# Changes to a minibinder against a Caenispirillum thioesterase domain-containing protein

Target, a thioesterase domain-containing protein from Caenispirillum: MSAITLPEFQKIIEADAPFVPVFGIETVSIGTGEATLRIAQRHDLLRGPNRDRMAEPVLMALADLTLYAVVLSHVGPVALAVTTSMSVDVVDTPGASSVVAHGRTLKAGKRLVVAGVRITAEDDGRPIANCTGTYSIPPARL

Starting binder: SYQKYTVNFPEGDVPVTVIIEIEGDEVIFIPTGPNEIDGKEIERRIKLPKKGLTPKEFMDAFYEAVDLLNQ

The two are predicted to dock like this:
Amino acid sequence: MSAITLPEFQKIIEADAPFVPVFGIETVSIGTGEATLRIAQRHDLLRGPNRDRMAEPVLMALADLTLYAVVLSHVGPVALAVTTSMSVDVVDTPGASSVVAHGRTLKAGKRLVVAGVRITAEDDGRPIANCTGTYSIPPARL
Amino acid sequence: SYQKYTVNFPEGDVPVTVIIEIEGDEVIFIPTGPNEIDGKEIERRIKLPKKGLTPKEFMDAFYEAVDLLNQ
């Protein structure tokens, strides 16, 4: 059972993550060690000569919040500053498609979570970006 | 809040790090070179208001931070 519900996660990111309202990041589901988030296609998130390439910071923001959801699924509804290290490899463009991020835990320890995020085009499932992140879990609060 | 991002651009470009911080009513973009420890020099910081941000403003600030690393 996930340590956090979708409404609890949504409340935390609305308060703390300025890029959530900017990009319209939507939480689809949260399970134990799993999360699915998405961004609907919008012209103002695209760049390049054909306006078909999703801007790297948009993909970065999506991956970051997906990793955060995975972490909180283990530790519960805590709005704490966490130390993270994240790498995002962009491999394709979504064209006209919305994008979906699929986060999964790789390793969950007492003070550390390592998780992966796969971003795919919603229409055909092709890979758009891949991400690995490491989060430090702060000491528990009372 | 402190978050550190490494983004690999397509076509094999050298990875860059942009730190994004939230201080009061501002969002601050801090480009950090591959061998730097937290590029917190004031001349390399790009500050935006936290409220009312548009996607274009956020993206422009991100790419401006990346451009500072290429100077």
């Amino acid at each position: 059972m996930s340590a956090i519900t979708l409404p609890e996660f949504q409340k935390i990111i609305e308060a703390d993550a300025p890029f959530v309202p900017v990009f319209g990041i939507e939480t689809v589901s949260i399970g134990t060690g799993e999360a699915t988030l998405r961004i609907a296609q919008r012209h103002d998130l695209l760049r390049g000569p054909n306006r078909d390439r999703m801007a790297e910071p948009v993909l970065m923001a999506l991956a970051d919040l997906t990793l955060y959801a995975v972490v909180l699924s283990h530790v519960g509804p805590v709005a704490l500053a966490v130390t993270t290290s994240m790498s995002v490899d962009v491999v394709d463009t979504p064209g006209a498609s919305s994008v979906v991020a699929h986060g999964r835990t790789l390793k969950a320890g007492k003070r550390l979570v390592v998780a992966g995020v796969r971003i795919t085009a919603e229409d055909d499932g092709r890979p758009i970006a891949n991400c690995t992140g490491t989060y430090s879990i702060p000491p528990a609060r009372l | 809040s402190y978050q550190k991002y490494t983004v690999n651009f397509p076509e094999g470009d050298v990875p860059v790090t942009v730190i994004i911080e939230i201080e009061g009513d501002e969002v601050i973009f801090i480009p950090t070179g591959p061998n730097e420890i937290d590029g917190k020099e004031i001349e390399r910081r790009i500050k935006l208001p936290k409220k009312g941000l548009t996607p274009k403003e956020f993206m422009d600030a991100f790419y401006e931070a990346v451009d500072l690393l290429n100077q």

All structures and binding outcomes described here came from a computer model, and none was measured.

## p.Lys4Arg

The change p.Lys4Arg, in the binder's first strand, left predicted binding about level with the starting design and was not kept. Lys4 had only grazed target Thr84, Ser85 and Met86. Arg4 preserved the positive charge and formed a backbone hydrogen bond with target Met86, without evident benefit.

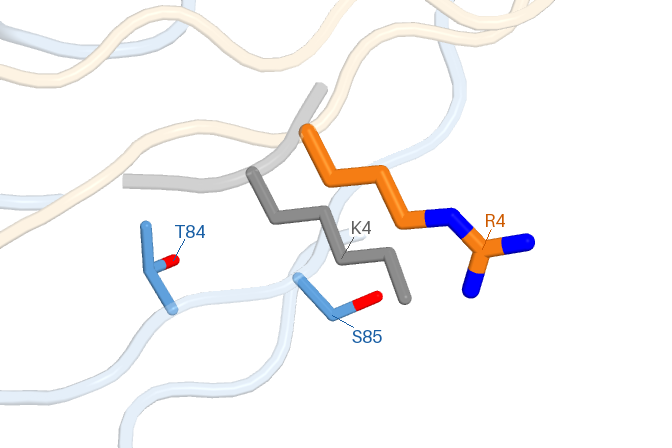
The site of p.Lys4Arg, with the old side chain in gray, the new one in orange, and target Thr84 and Ser85 in blue. The close-ups each come from a single predicted structure, whose polar contacts are dashed; the text follows the consensus of the predictions, so the two can differ.

## p.Lys4Tyr and p.Tyr5Asp

With p.Lys4Tyr and p.Tyr5Asp in the first strand, the variant came out behind the starting design in the prediction. The model could not place it reliably. Binder Tyr5 had rested against target Met60, Asp64 and Met86 and hydrogen-bonded to Asp64. Aspartate would remove the ring and bring like charges together, a plausible cause, although the changes were not separated.

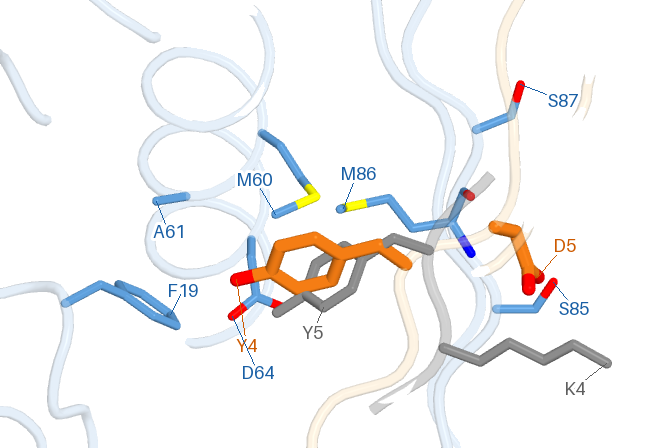
The changes p.Lys4Tyr and p.Tyr5Asp laid onto the earlier pose, near target Met60, Asp64 and Met86.

## p.Val7Ala

Further along that strand, p.Val7Ala was expected to hurt binding and was dropped. Val7 had lain against target Glu56 and Met60, whereas the alanine variant had no dependable placement. The lost methyl groups had probably filled space that mattered.

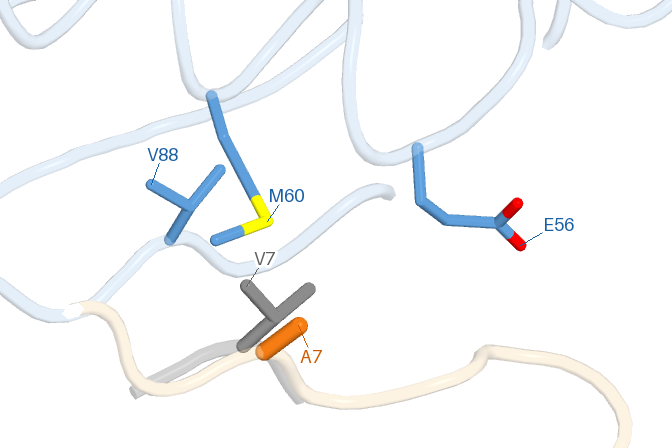
The site of p.Val7Ala, with target Glu56, Met60 and Val88.

## p.Lys4Arg and p.Thr6Ile

Combining p.Lys4Arg with p.Thr6Ile in the first strand made the binder far more likely to bind, by the model, and this became the best design so far. Arg4 made backbone hydrogen bonds with target Thr84 and Met86. Ile6 retained threonine's backbone bonds to target Met86 and Val88 and added side-chain contact with Ser87. Like threonine, isoleucine is branched and suits a strand, but it offers more nonpolar surface.

Elsewhere, binder Glu11 gained salt bridges with target Arg47 and Arg53, and Phe9 reached target Val90. Binder Val7, Pro10 and Ile22 lost contact with target Glu56, Val90 and Pro18, respectively. Since p.Lys4Arg alone had been neutral, p.Thr6Ile probably drove the gain, perhaps with help from the arginine.

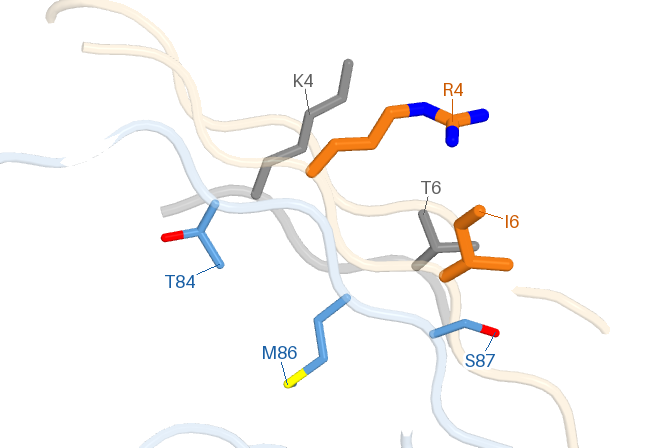
The changes p.Lys4Arg and p.Thr6Ile beside target Thr84, Met86 and Ser87.

## p.Val7Glu and p.Met59Ile

The pairing of p.Val7Glu in the first strand with p.Met59Ile in the helix fell far behind the best design so far in the prediction. No trustworthy arrangement emerged. Val7 had contacted target Met60, and Met59 had nestled against target Phe23, Pro57 and Val58. A charge beside methionine could be costly, as could a stiff, branched residue replacing a flexible helical one.

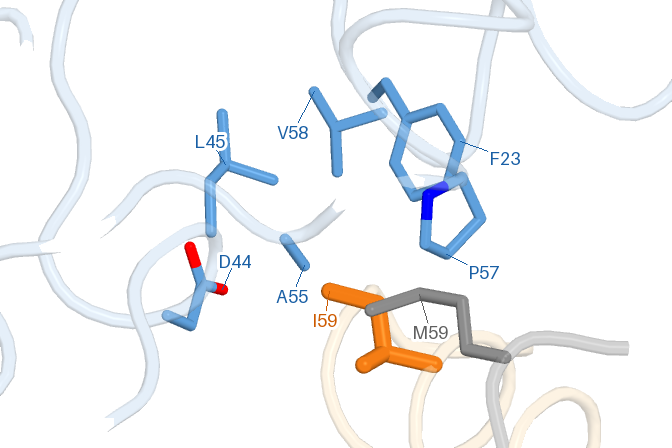
The site of p.Met59Ile, with target residues including Phe23, Pro57 and Val58.

## p.Ile6Val and p.Phe9Arg

Together, the strand changes p.Ile6Val and p.Phe9Arg were expected to hurt binding. Val6 preserved the contacts of Ile6. Phe9 had leaned on target Glu56 and Val90; Arg9 still touched Val90 and formed a salt bridge with Glu56, but pressed against the like-charged target Arg53. Binder Val7 regained target Glu56, while Glu11 lost its salt bridges. Disturbed charge pairing seemed the likelier cause, though the smaller valine may have contributed.

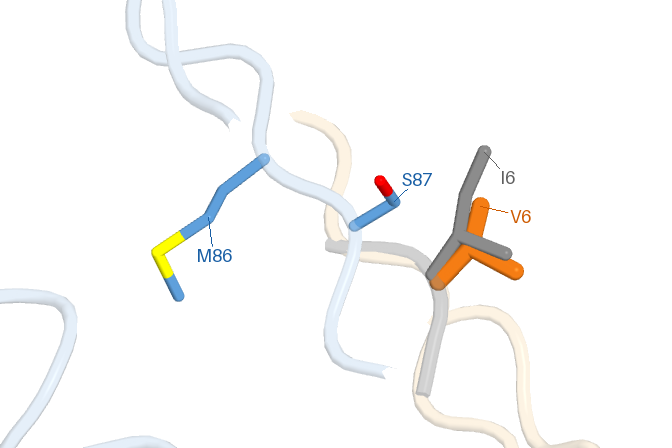
The site of p.Ile6Val beside target Met86 and Ser87.

## p.Arg4Leu and p.Phe58Met

A variant carrying p.Arg4Leu in the strand and p.Phe58Met in the helix was much less likely to bind, by the model. Its position on the target was uncertain. Arg4 had bonded to target Thr84 and Met86 through its backbone, which leucine could also do. Phe58 had fitted against target Phe19, Pro57 and Met60, so losing its ring from that nonpolar patch was the stronger suspect, though unproven.

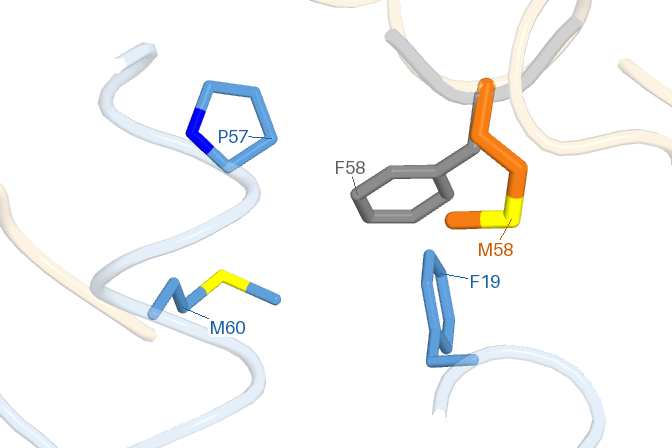
The change p.Phe58Met laid onto the earlier pose, with target Phe19, Pro57 and Met60.

## p.Tyr5Phe

Predicted binding hardly moved with p.Tyr5Phe in the first strand, and tyrosine was retained. Phe5 stayed against target Met60, Asp64 and Met86, giving up the hydrogen bond to Asp64 and the contact with Thr84. The ring apparently mattered more than its hydroxyl.

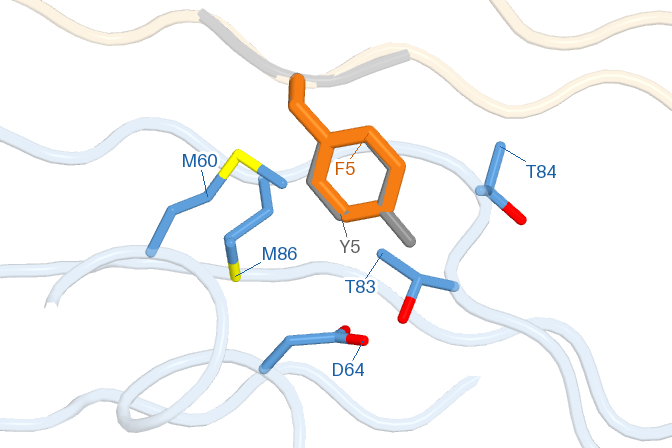
The site of p.Tyr5Phe, with target Met60, Asp64, Thr84 and Met86.

## p.Phe9Leu and p.Glu11Asp

Introducing p.Phe9Leu and p.Glu11Asp, late in the first strand, put the variant far behind in the prediction. Leu9 still touched target Glu56 but no longer reached Val90. Asp11, shorter than glutamate, lost the salt bridges to target Arg47 and Arg53 and sat near the negatively charged target Glu56. Binder Tyr2 and Pro10 gained contacts with target Thr83 and Val90, respectively, but these evidently did not compensate. Reach may have mattered at either changed position.

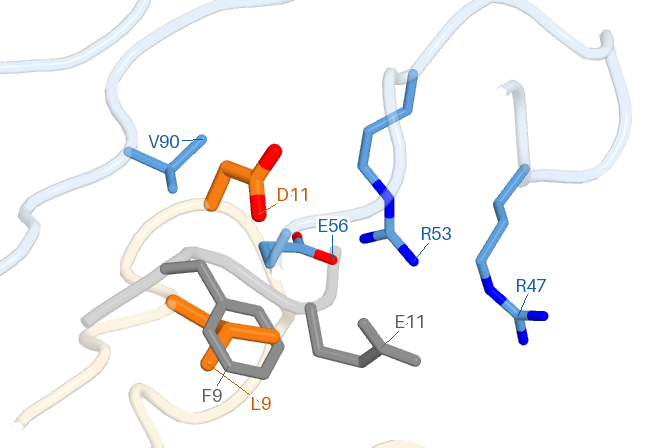
The changes p.Phe9Leu and p.Glu11Asp, with target Arg47, Arg53, Glu56 and Val90.

## p.Met59Phe and p.Phe62Tyr

In the helix, p.Met59Phe with p.Phe62Tyr was expected to hurt binding severely. The model found no convincing complex. Met59 had fitted against target Phe23, Pro57 and Val58, and Phe62 against target Glu56 and Pro57. Both replacements added bulk, so either may have crowded the surface around that proline.

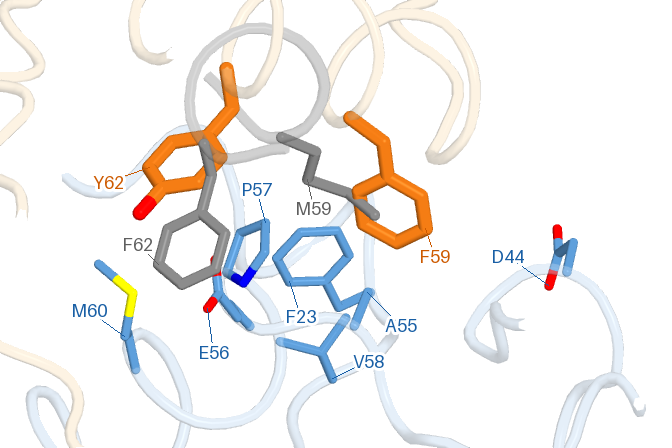
The changes p.Met59Phe and p.Phe62Tyr, with target Phe23, Glu56, Pro57 and Val58.

## p.Ile20Tyr

The second-strand change p.Ile20Tyr left the binder far less likely to bind, by the model. Ile20 had touched target Met60; Tyr20 also reached target Phe19 and hydrogen-bonded to Asp64. Binder Ile22, Pro55 and Phe58 gained contacts too. However, binder Ile6 lost target Ser87, and Asn8 lost its packing against target Asp89 and its backbone bond to Val90. The larger ring may have shifted the binder, buying local contacts at the expense of strand pairing.

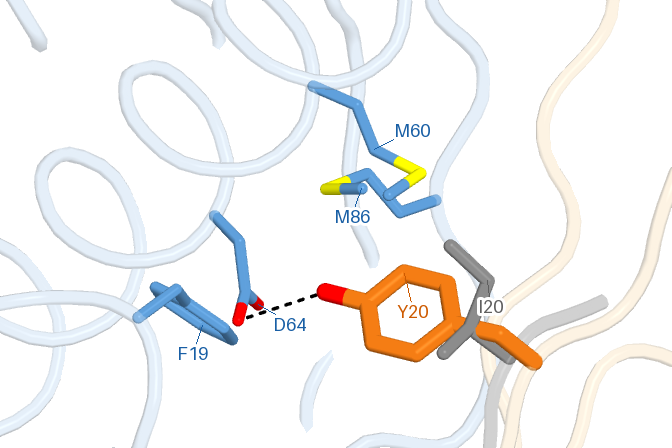
The change p.Ile20Tyr, with the old binder laid onto the new pose near target Phe19, Met60 and Asp64.

## p.Pro10Lys

With p.Pro10Lys in the first strand, the variant came out ahead in the prediction and became the best design so far. The backbone of Pro10 had hydrogen-bonded to target Arg53, whereas Lys10 only brushed that residue. Binder Val7 regained contact with target Glu56. These contacts did not clearly explain the gain; removing proline's rigid ring may have let the strand settle better.

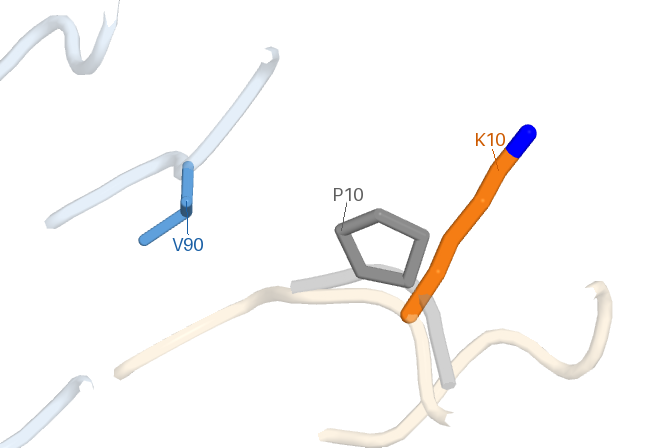
The site of p.Pro10Lys near target Val90.

## p.Tyr5Asn and p.Phe62Thr

The combination of p.Tyr5Asn in the strand and p.Phe62Thr in the helix was expected to hurt binding greatly. It could not be positioned with confidence. Tyr5 had covered target Met60, Asp64, Thr84 and Met86, and Phe62 had covered target Glu56 and Pro57. Each change replaced a ring with a small polar group, so either could have left a gap.

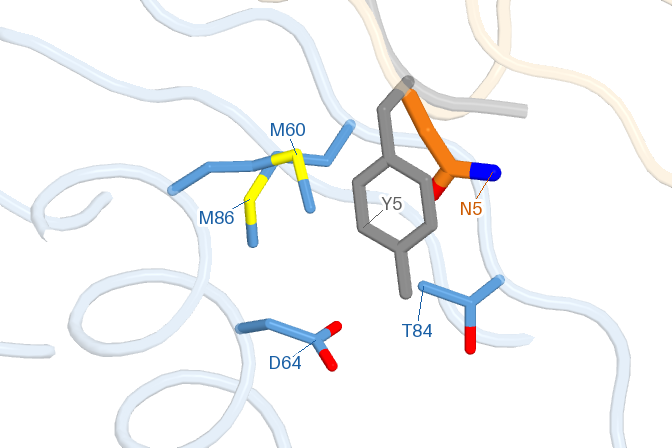
The change p.Tyr5Asn laid onto the earlier pose, with target Met60, Asp64, Thr84 and Met86.

## p.Tyr2Arg and p.Arg4Val

Near the binder's amino terminus, p.Tyr2Arg and p.Arg4Val made no real difference to the prediction and were not adopted. Tyr2 had skimmed target Thr83 and Thr84, and Arg2 skimmed only Thr84. Val4 kept the backbone bonds to target Thr84 and Met86, suggesting that position 4 worked mainly through its backbone.

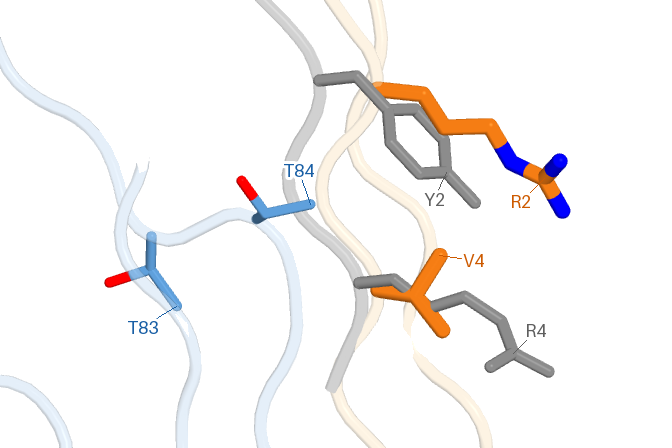
The changes p.Tyr2Arg and p.Arg4Val beside target Thr83 and Thr84.

## p.Tyr5Phe and p.Pro34Leu

A variant with p.Tyr5Phe in the strand and p.Pro34Leu in a loop was about as likely to bind, by the model, as the best design so far, which stood. Phe5 again held its place against target Met60, Asp64 and Met86 without the hydrogen bond. Neither proline nor leucine at binder position 34 consistently met the target.

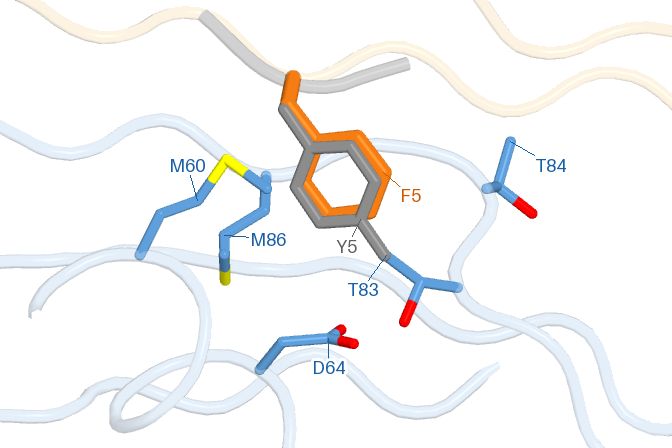
The site of p.Tyr5Phe, surrounded by target Met60, Asp64, Thr84 and Met86.

## p.Gly33Ala

In the same loop, p.Gly33Ala was expected neither to help nor to hurt, and glycine stayed. Neither residue made lasting contact with the target, and the loop apparently accommodated the extra methyl group.

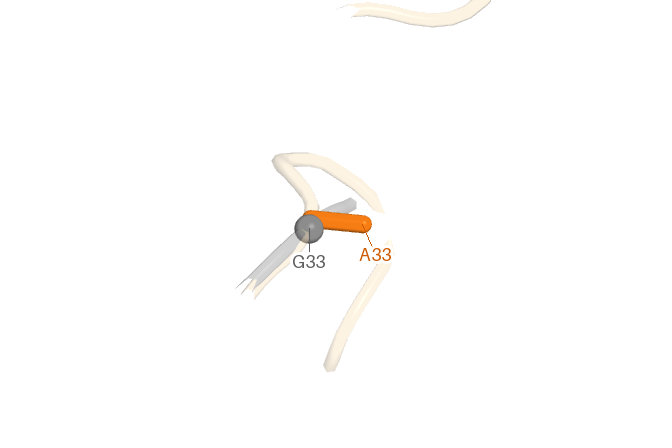
The site of p.Gly33Ala, with no target residue close enough to be drawn.

## p.Val16Ile

The prediction was essentially unchanged by p.Val16Ile in the second strand, so valine remained. Both branched side chains suit a strand, and neither engaged the target steadily.

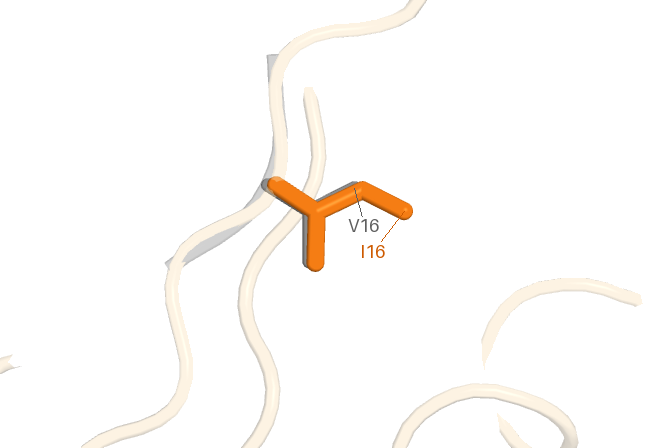
The site of p.Val16Ile, with no target residue near enough to show.

## p.Lys56Leu

The helix change p.Lys56Leu came out roughly even in the prediction and was not carried forward. Lys56 had no persistent target contact. Leu56 found a nonpolar partner in target Val22, but binder Met59 lost target Val58, so the gain and loss may have cancelled.

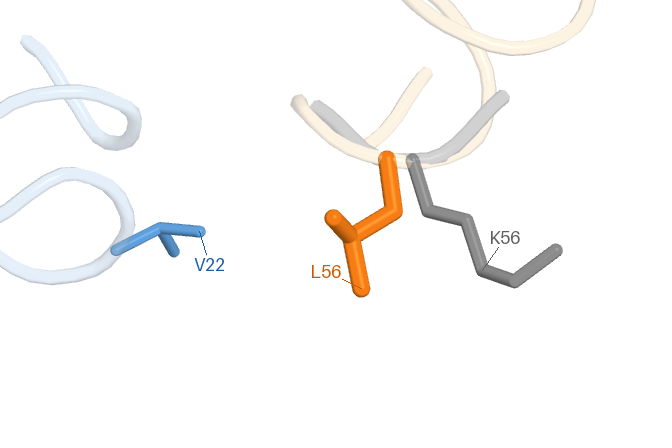
The site of p.Lys56Leu beside target Val22.

## p.Tyr5Gln

Back in the first strand, p.Tyr5Gln made binding much less likely, by the model. The variant had no reliable placement. Glutamine could in principle hydrogen-bond to target Asp64, but lacked the broad ring that had covered target Met60 and Met86. Together with the tolerance of phenylalanine, this single change pointed to aromatic packing as the main job of position 5.

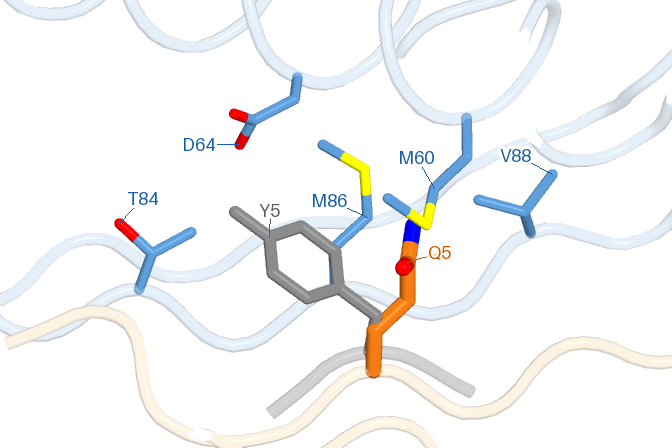
The change p.Tyr5Gln laid onto the earlier pose, with target Met60, Asp64 and Met86.

## The final design

The best design overall carried p.Lys4Arg, p.Thr6Ile and p.Pro10Lys. It came out far ahead of the starting design in the prediction, with a confidently modelled interface.

Final binder: SYQRYIVNFKEGDVPVTVIIEIEGDEVIFIPTGPNEIDGKEIERRIKLPKKGLTPKEFMDAFYEAVDLLNQ

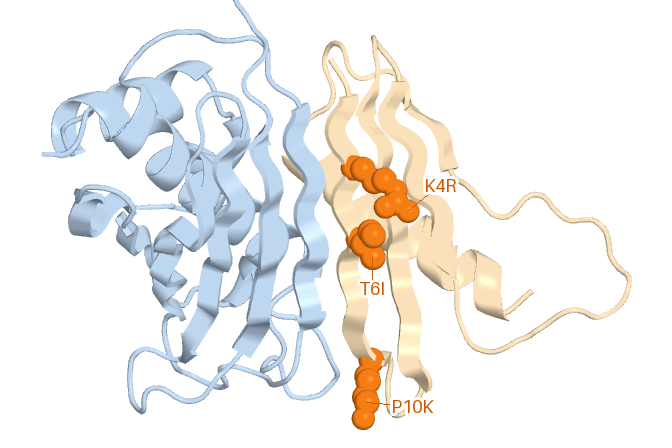
The final complex, with the target in pale blue, the binder in pale orange, and side chains that differ from the start as orange spheres.

## What this target wants from a binder

The predictions favored a binder strand paired along target residues 84 to 90, with backbone hydrogen bonds from binder positions 4, 6 and 8, and Asn8 also bonding to target Asp89. Position 4 accepted arginine or valine, and isoleucine was the favored residue at position 6. Position 5 needed an aromatic ring over target Met60 and Met86, while position 7 did better with valine than alanine. Lysine was preferred to proline at position 10. The best design kept Phe9 against target Val90 and Glu11 paired with target Arg53, although these were changed only alongside other residues.

The binder's helix supplied the rest. Pro55, Phe58, Met59 and Phe62 covered a largely nonpolar surface including target Phe19, Phe23, Pro57 and Met60, and Tyr63 hydrogen-bonded to target Glu56. Every variant altering binder position 58, 59 or 62 fared far worse in the prediction, always with a second change present, so keeping these side chains was the cautious reading.

The predictions argued against polar, non-aromatic residues at position 5, a bulky ring at position 20, and probably like charges near target Arg53, Glu56 or Asp64. Changes at binder positions 2, 16, 33, 34 and 56 offered little, and extra contacts brought no predicted benefit when they came at the cost of strand pairing.